# Nanobody variants against a DUF1905 domain-containing protein

The target is a DUF1905 domain-containing protein from Nocardiaceae.

Target sequence: MLLSQAKFPPAAYRRCEAIVSDRIRFDGVLEPLTWGKNTYTIIRVPPRLVEAAELWPTRRIDGSIDGLRLNLGLNKADSTVLSGSFVYIGAGLQRRLGVAAGDLVSCEFEPADPDLVPVPEDLARAMEDASCTTVWERKGASDRRRLLMPIDNAARPQTRAERITRLVSSLIESEQTEG

Starting nanobody, numbered sequentially along its chain: QVQLVESGGGPVEAGGSLRLSCAASGRDIDEYSIAWFRQAPGKEREFLSVLTWRTGTTSIADSVKGRFTMSRDPAKITVYLQMNGLKPEDTAVYYCAAIGGPFKNYGQNDDGYADWGQGTQVTVSS

The predicted pose of the binder on its target:
Amino acid sequence: MLLSQAKFPPAAYRRCEAIVSDRIRFDGVLEPLTWGKNTYTIIRVPPRLVEAAELWPTRRIDGSIDGLRLNLGLNKADSTVLSGSFVYIGAGLQRRLGVAAGDLVSCEFEPADPDLVPVPEDLARAMEDASCTTVWERKGASDRRRLLMPIDNAARPQTRAERITRLVSSLIESEQTEG
Amino acid sequence: QVQLVESGGGPVEAGGSLRLSCAASGRDIDEYSIAWFRQAPGKEREFLSVLTWRTGTTSIADSVKGRFTMSRDPAKITVYLQMNGLKPEDTAVYYCAAIGGPFKNYGQNDDGYADWGQGTQVTVSS
């Protein structure tokens, strides 16, 4: 049964049909955020981008940092820790970008379409080679984002390749079971 | 890392109540926030609530505000989701999940939650 959801954001934010680009460019500062025994690395997001992204249920942004294509979820902290919204830049992403806390990066982002889940080129190629792209596309966006997370968070290239292989194998197995 | 086990799901009549439990174990629970999500068949996973363990503060999604309440028992290292006024559209698998830090994902954003329970089924009959 299809359920109608009347709470989609305004059409202007669901597509870029009338606009060449509505991306917001800003210099991002990798900042430390200490909590208990741990220090996390974040980039604060400009208020106008936060306001635009909040029109969407996922509250994600899509774009790039120093040319690396990324789709990131907005976060808040406990109000006693930090005000405003930010994105988390984990150790794996820091290594892919070649950056650390204190560094400046060039950011360009727009609100993400909740149904758009960008696939990294290496995974896309692996899925095409295995003829399982259709199985992937049938999954919901939330499930696709969850499946990408271990790949995106892999610390080493070997681990990333192994996780891509494992995901592709599971997609092939899923198609055979359904057939 | 944090291990999470949900319980307390089951069948319930519309208008009824259930309390879900999420027992947590692992190191340094004070460093985590624990959230409840749900996923109905054929639908996207939906954020419901989050509790920052160190402070005990919570945030509740607008869609369930007034009906659902999140709490904890520090002695049992357990969080709860009290669900009142249940409706058939609340039928779903309910998950708890943990994210390091004081981070509060809002909306339907499950980014950064690395530790998840296996889920507990809630079925609301009319």

All structures and binding outcomes here are computed, with no experimental measurement behind them.

## CDR3 and the target surface around K76

The first variant carries N109→D in CDR3, where the asparagine hydrogen-bonds to the backbone of target L74. The predicted interaction suffers, and the starting design remains the baseline. The variant cannot be placed on the target with confidence, so its contacts are unknown. Aspartate's inability to donate a hydrogen bond is one possible cause.

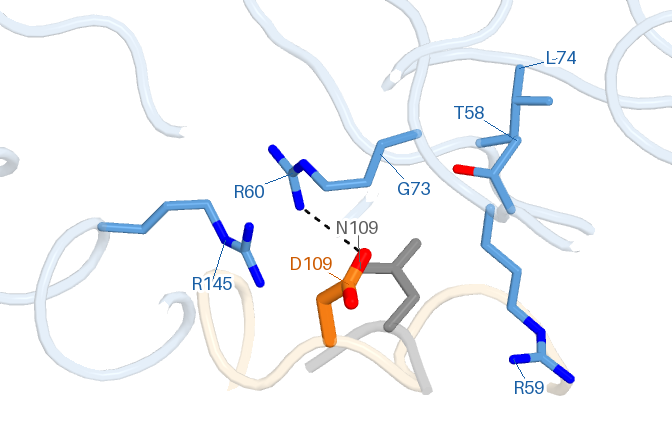
N109→D near target R59, R60, G73 and L74, with the old side chain in gray, the new one in orange and target residues in blue. In every panel, a dashed line is a polar contact in that particular model; the text counts only contacts that most of the models share.

K104→W replaces a CDR3 lysine that rests against target D78 and forms a backbone hydrogen bond with target K76. Predicted affinity stands far above the baseline's, and this variant becomes the new baseline. Tryptophan keeps both contacts and also covers target A77, while binder T52 gains a hydrogen bond to D78. The broad indole ring probably buries this stretch of loop better than a flexible lysine can.

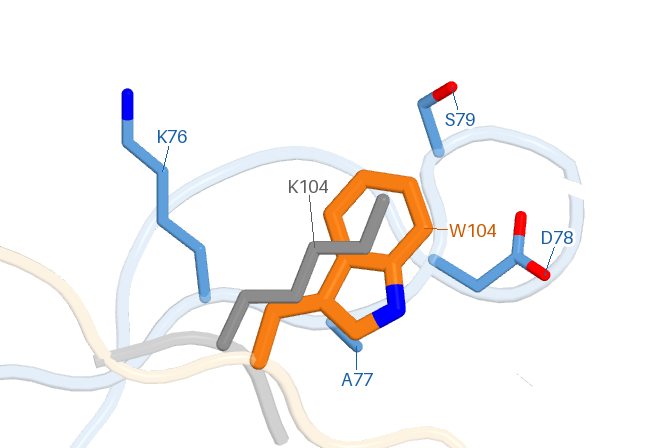
K104→W with target K76, A77, D78 and S79.

The neighboring mutation, F103→L, removes a ring that lies against target L33, Y40 and F86. Relative to the baseline, it makes the modelled interaction weaker. Leucine reaches only F86, which suggests that a smaller aliphatic group cannot span this hydrophobic patch.

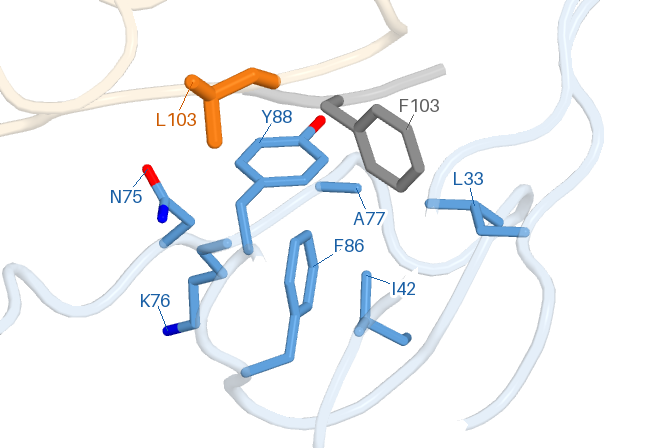
F103→L among target L33, I42, F86 and Y88.

Y106→E alters a CDR3 tyrosine that leans on target R59 and K76. Predicted binding moves upward, and the baseline now carries both W104 and E106. Glutamate stays against R59 and forms a salt bridge with it, while binder F103 extends its contacts to target N75, A77 and Y88. A negative charge appears to suit this basic spot, and may help the adjacent loop settle.

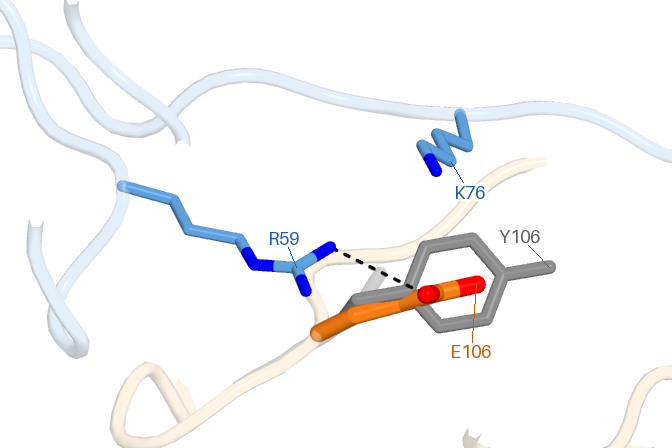
Y106→E with target R59 and K76.

The next variant tests W104→F, where the tryptophan covers target A77 and D78 and bonds to K76 through its backbone. This binder is expected to bind more weakly than the baseline. Phenylalanine retains those contacts and also packs against K76, but binder F103 loses target N75 and binder N109 changes backbone partner. The smaller ring may bury less surface, although the contacts give no clear explanation.

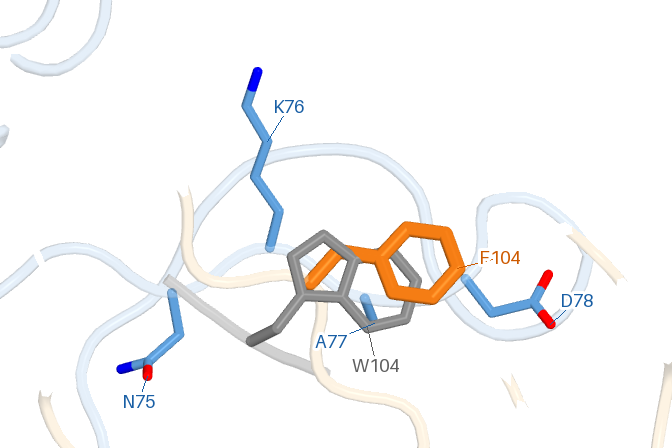
W104→F with target N75, K76, A77 and D78.

## CDR3 and the target's arginines

G107→N adds a side chain to a CDR3 glycine that only grazes target P57 and R59. The computed interaction suffers. Asparagine lies against R59, but binder T52 in CDR2 loses its hold on target W35 and D78. A side chain here may shift the binder's seating, or hinder a backbone shape that glycine adopts easily.

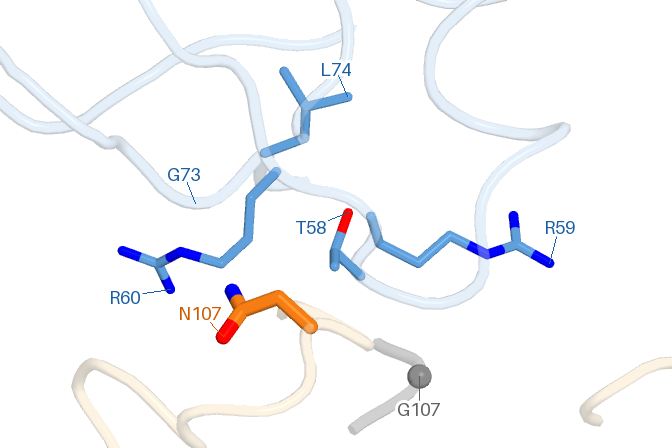
G107→N near target T58, R59, R60 and L74, with the old binder laid onto the new pose.

E106→G removes the side chain that forms the salt bridge with target R59. Predicted affinity falls below that of the baseline. Glycine makes no lasting contact, binder F103 loses target N75 and A77, and binder N105 loses its bond to the backbone of target L74. The glutamate probably steadies the loop as well as supplying charge.

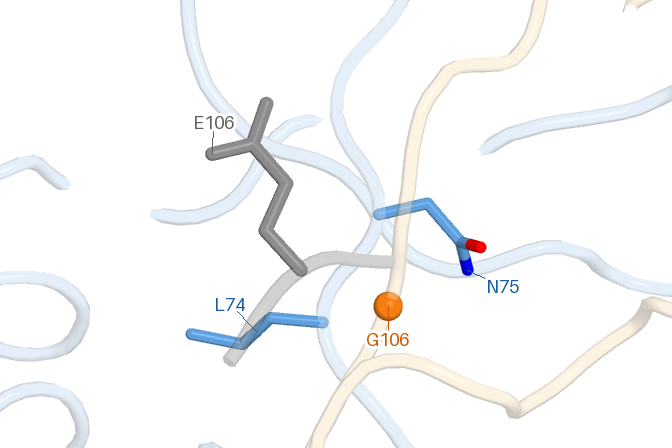
E106→G near target L74 and N75, with the old binder laid onto the new pose.

Farther along CDR3, D110→P replaces an aspartate paired with R146 on a target helix. The mutation makes the predicted interaction weaker than the baseline's. Proline merely brushes target S142, and binder F103 loses target N75, A77 and Y88. Both the missing salt bridge and proline's constraint on the backbone could contribute.

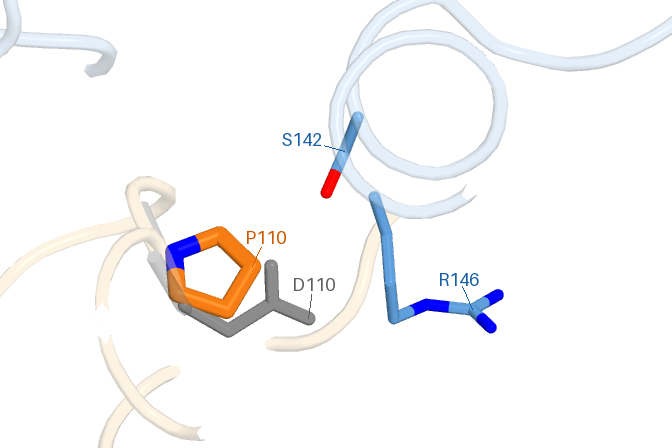
D110→P with target S142 and R146.

E106→V puts a branched hydrophobic residue in place of the glutamate that pairs with target R59. The direction of modelled binding is downward. Valine still touches R59 but cannot form a salt bridge, and binder F103 again loses target N75, A77 and Y88. Since tyrosine and glycine also trail glutamate, charge seems to matter more here than simple contact.

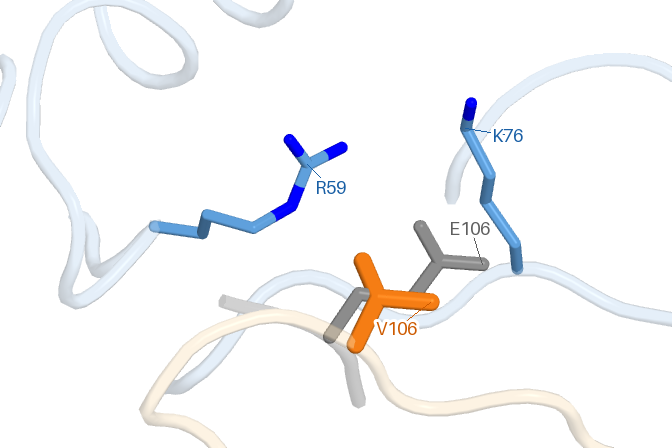
E106→V with target R59 and K76.

## CDR1, CDR2 and the target's aromatic residues

In CDR2, R54→Y changes an arginine that lies against target W35. The resulting binder is predicted to bind more weakly than the baseline. Tyrosine also rests on W35, while contacts elsewhere are both gained and lost, so the cause is uncertain. Arginine's positive charge may pair with the indole face better than a second ring does.

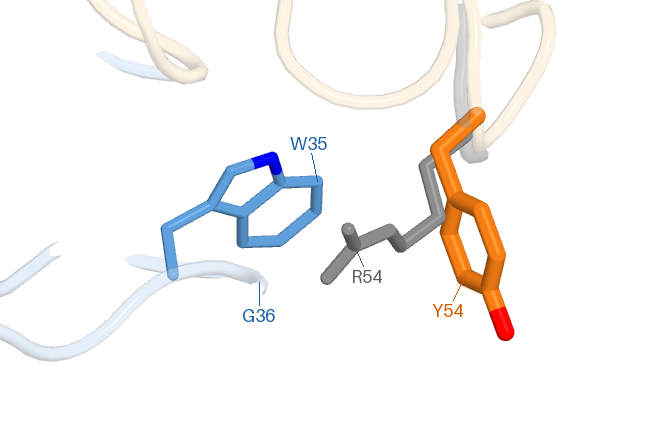
R54→Y with target W35 and G36.

F103→V shortens the CDR3 residue that, in this baseline, touches target L33, Y40, N75, A77, F86 and Y88. The predicted interaction suffers severely. Valine keeps only F86 and Y88, and binder N105 loses its bond to target L74. As with leucine, the likely cause is an underfilled pocket, and the smaller valine costs more.

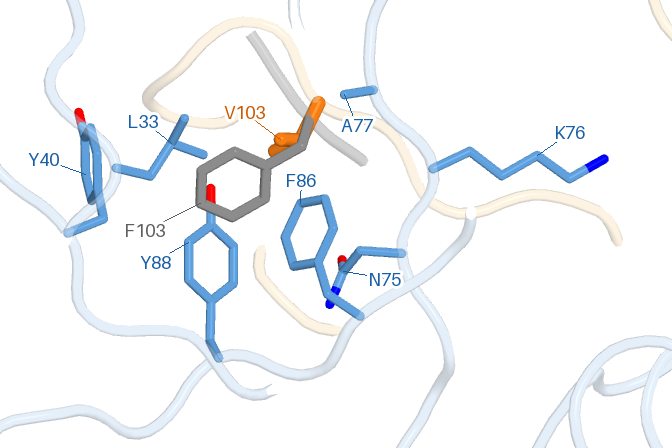
F103→V among target L33, Y40, F86 and Y88.

In CDR1, E31→D trims a glutamate that contacts target G36 and K37 and hydrogen-bonds to the K37 backbone. Predicted affinity stands about level with the baseline's, and E31 is retained. Aspartate only skims the target from W35 to N38. The lost contacts therefore seem to contribute little, perhaps because water can replace them.

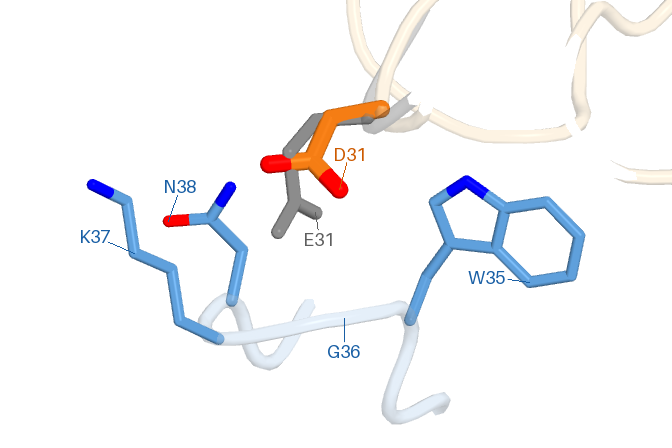
E31→D beside target W35, G36, K37 and N38.

## The CDR3 segment from G101 to G107

G107→F places a large ring where glycine lightly touches target P57 and R59. Relative to the baseline, the computed interaction becomes much weaker. Phenylalanine packs against R59, but binder F103 loses target N75 and A77, and binder N105 loses its bond to target L74. The added bulk probably displaces the loop from more valuable contacts.

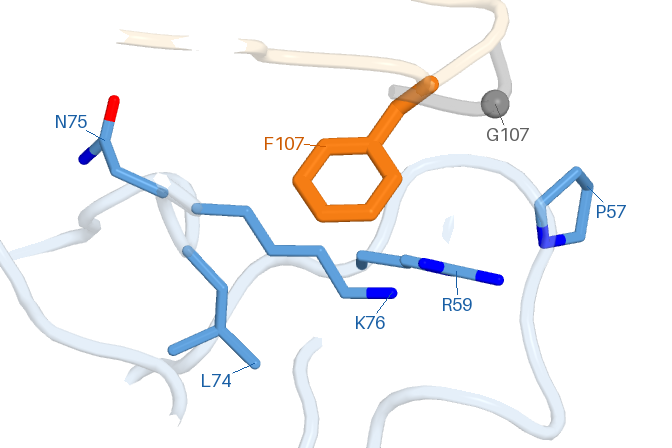
G107→F with target P57, R59, L74, N75 and K76.

G107→S gives the same glycine, next to target P57 and R59, a small polar side chain. Predicted binding moves downward. Serine touches target R59 and R60, while binder E31 loses target G36 and K37 and binder T52 loses target W35. Small, medium and large replacements all gain local contact yet fare worse, suggesting that the loop depends on glycine's compactness or backbone freedom.

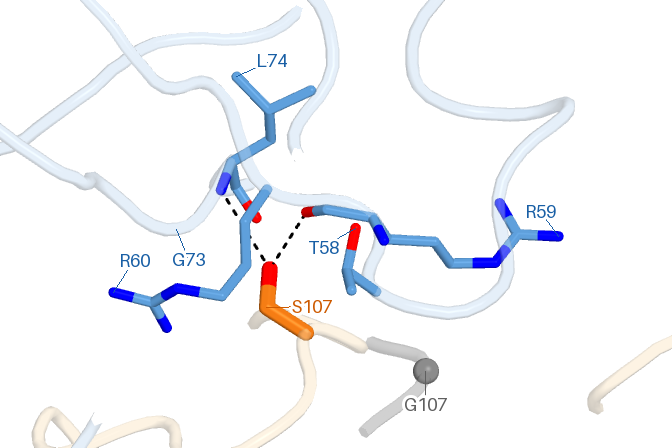
G107→S near target T58, R59, R60 and L74, with the old binder laid onto the new pose.

W104→I substitutes an aliphatic side chain for the ring covering target A77 and D78. This binder is expected to bind more weakly than the baseline. Isoleucine keeps the backbone bond to target K76 and packs against K76 and A77, but leaves D78, which also loses its hydrogen bond from binder T52. Together with the phenylalanine variant, this implies that hydrophobicity alone cannot replace the breadth of the indole.

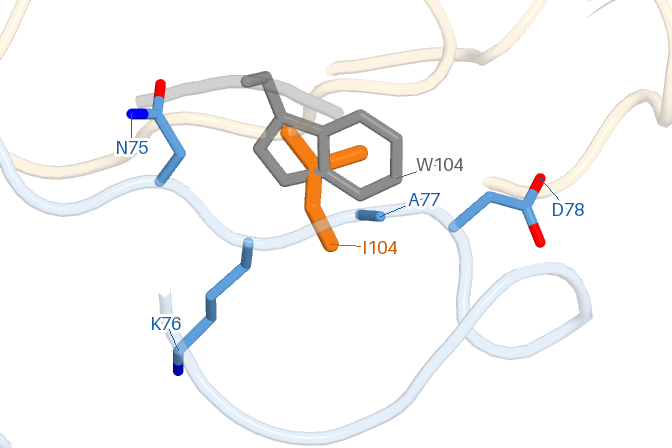
W104→I with target N75, K76, A77 and D78.

G101→A adds a methyl group to a residue whose backbone hydrogen-bonds to target Y40. The modelled interaction is essentially unaffected, and the baseline keeps G101. Alanine rests against Y40, and the backbone bond passes to binder G100, while binder P102 gains Y40 but loses target V81. These exchanges appear to cancel out.

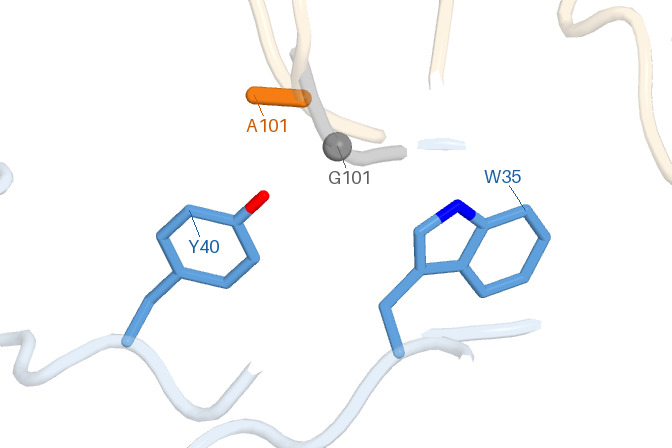
G101→A with target W35 and Y40.

F103→Y adds a hydroxyl to the ring held among target L33, Y40, N75, A77, F86 and Y88. Predicted affinity stands below that of the baseline. Tyrosine keeps all of these neighbors except L33. The hydroxyl may be poorly accommodated in a largely nonpolar pocket, so the site seems to select for phenylalanine's low polarity as well as its size.

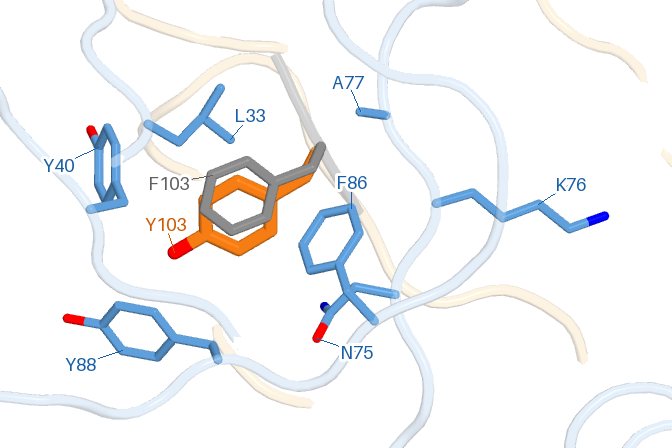
F103→Y among target L33, Y40, F86 and Y88.

## What the target wants from a binder

The best design overall is K104→W + Y106→E. It is predicted to bind far better than the starting nanobody, and its interface is modelled with confidence.

Final sequence: QVQLVESGGGPVEAGGSLRLSCAASGRDIDEYSIAWFRQAPGKEREFLSVLTWRTGTTSIADSVKGRFTMSRDPAKITVYLQMNGLKPEDTAVYYCAAIGGPFWNEGQNDDGYADWGQGTQVTVSS

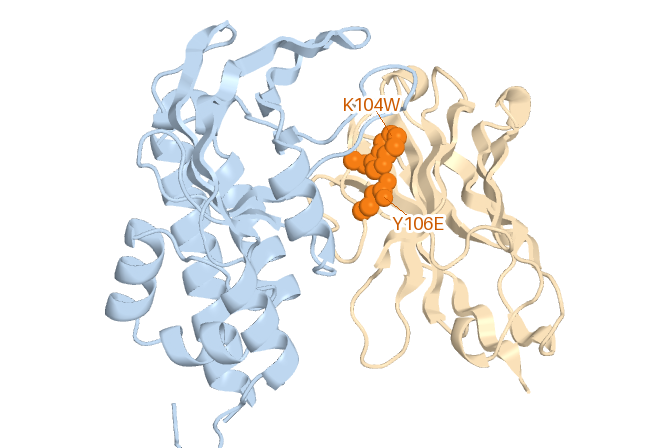
The whole final complex, with the target in pale blue, the binder in pale orange and the side chains that differ from the start as orange spheres.

The predictions favor an interface carried by CDR3, with two adjacent aromatic residues at its center. Binder position 103 does best as phenylalanine, filling the pocket lined by target L33, Y40, F86 and Y88. Position 104 does best as tryptophan, covering target A77 and D78 while its backbone bonds to K76.

Beside this core, the predictions favor acidic side chains facing the target's arginines: E106 for R59 and D110 for R146. Binder D111 pairs similarly with target R60, though it is untested. Glycine is preferred at binder position 107, asparagine over aspartate at 109, and arginine over tyrosine at 54. Positions 31 and 101 tolerate the conservative changes tried.

The changes to avoid, on these predictions, are a smaller or more polar residue at 103, a smaller one at 104, loss of the negative charge at 106, a side chain at 107 and proline at 110. A new local contact is no guarantee of improvement, particularly when it comes at the expense of packing around binder F103.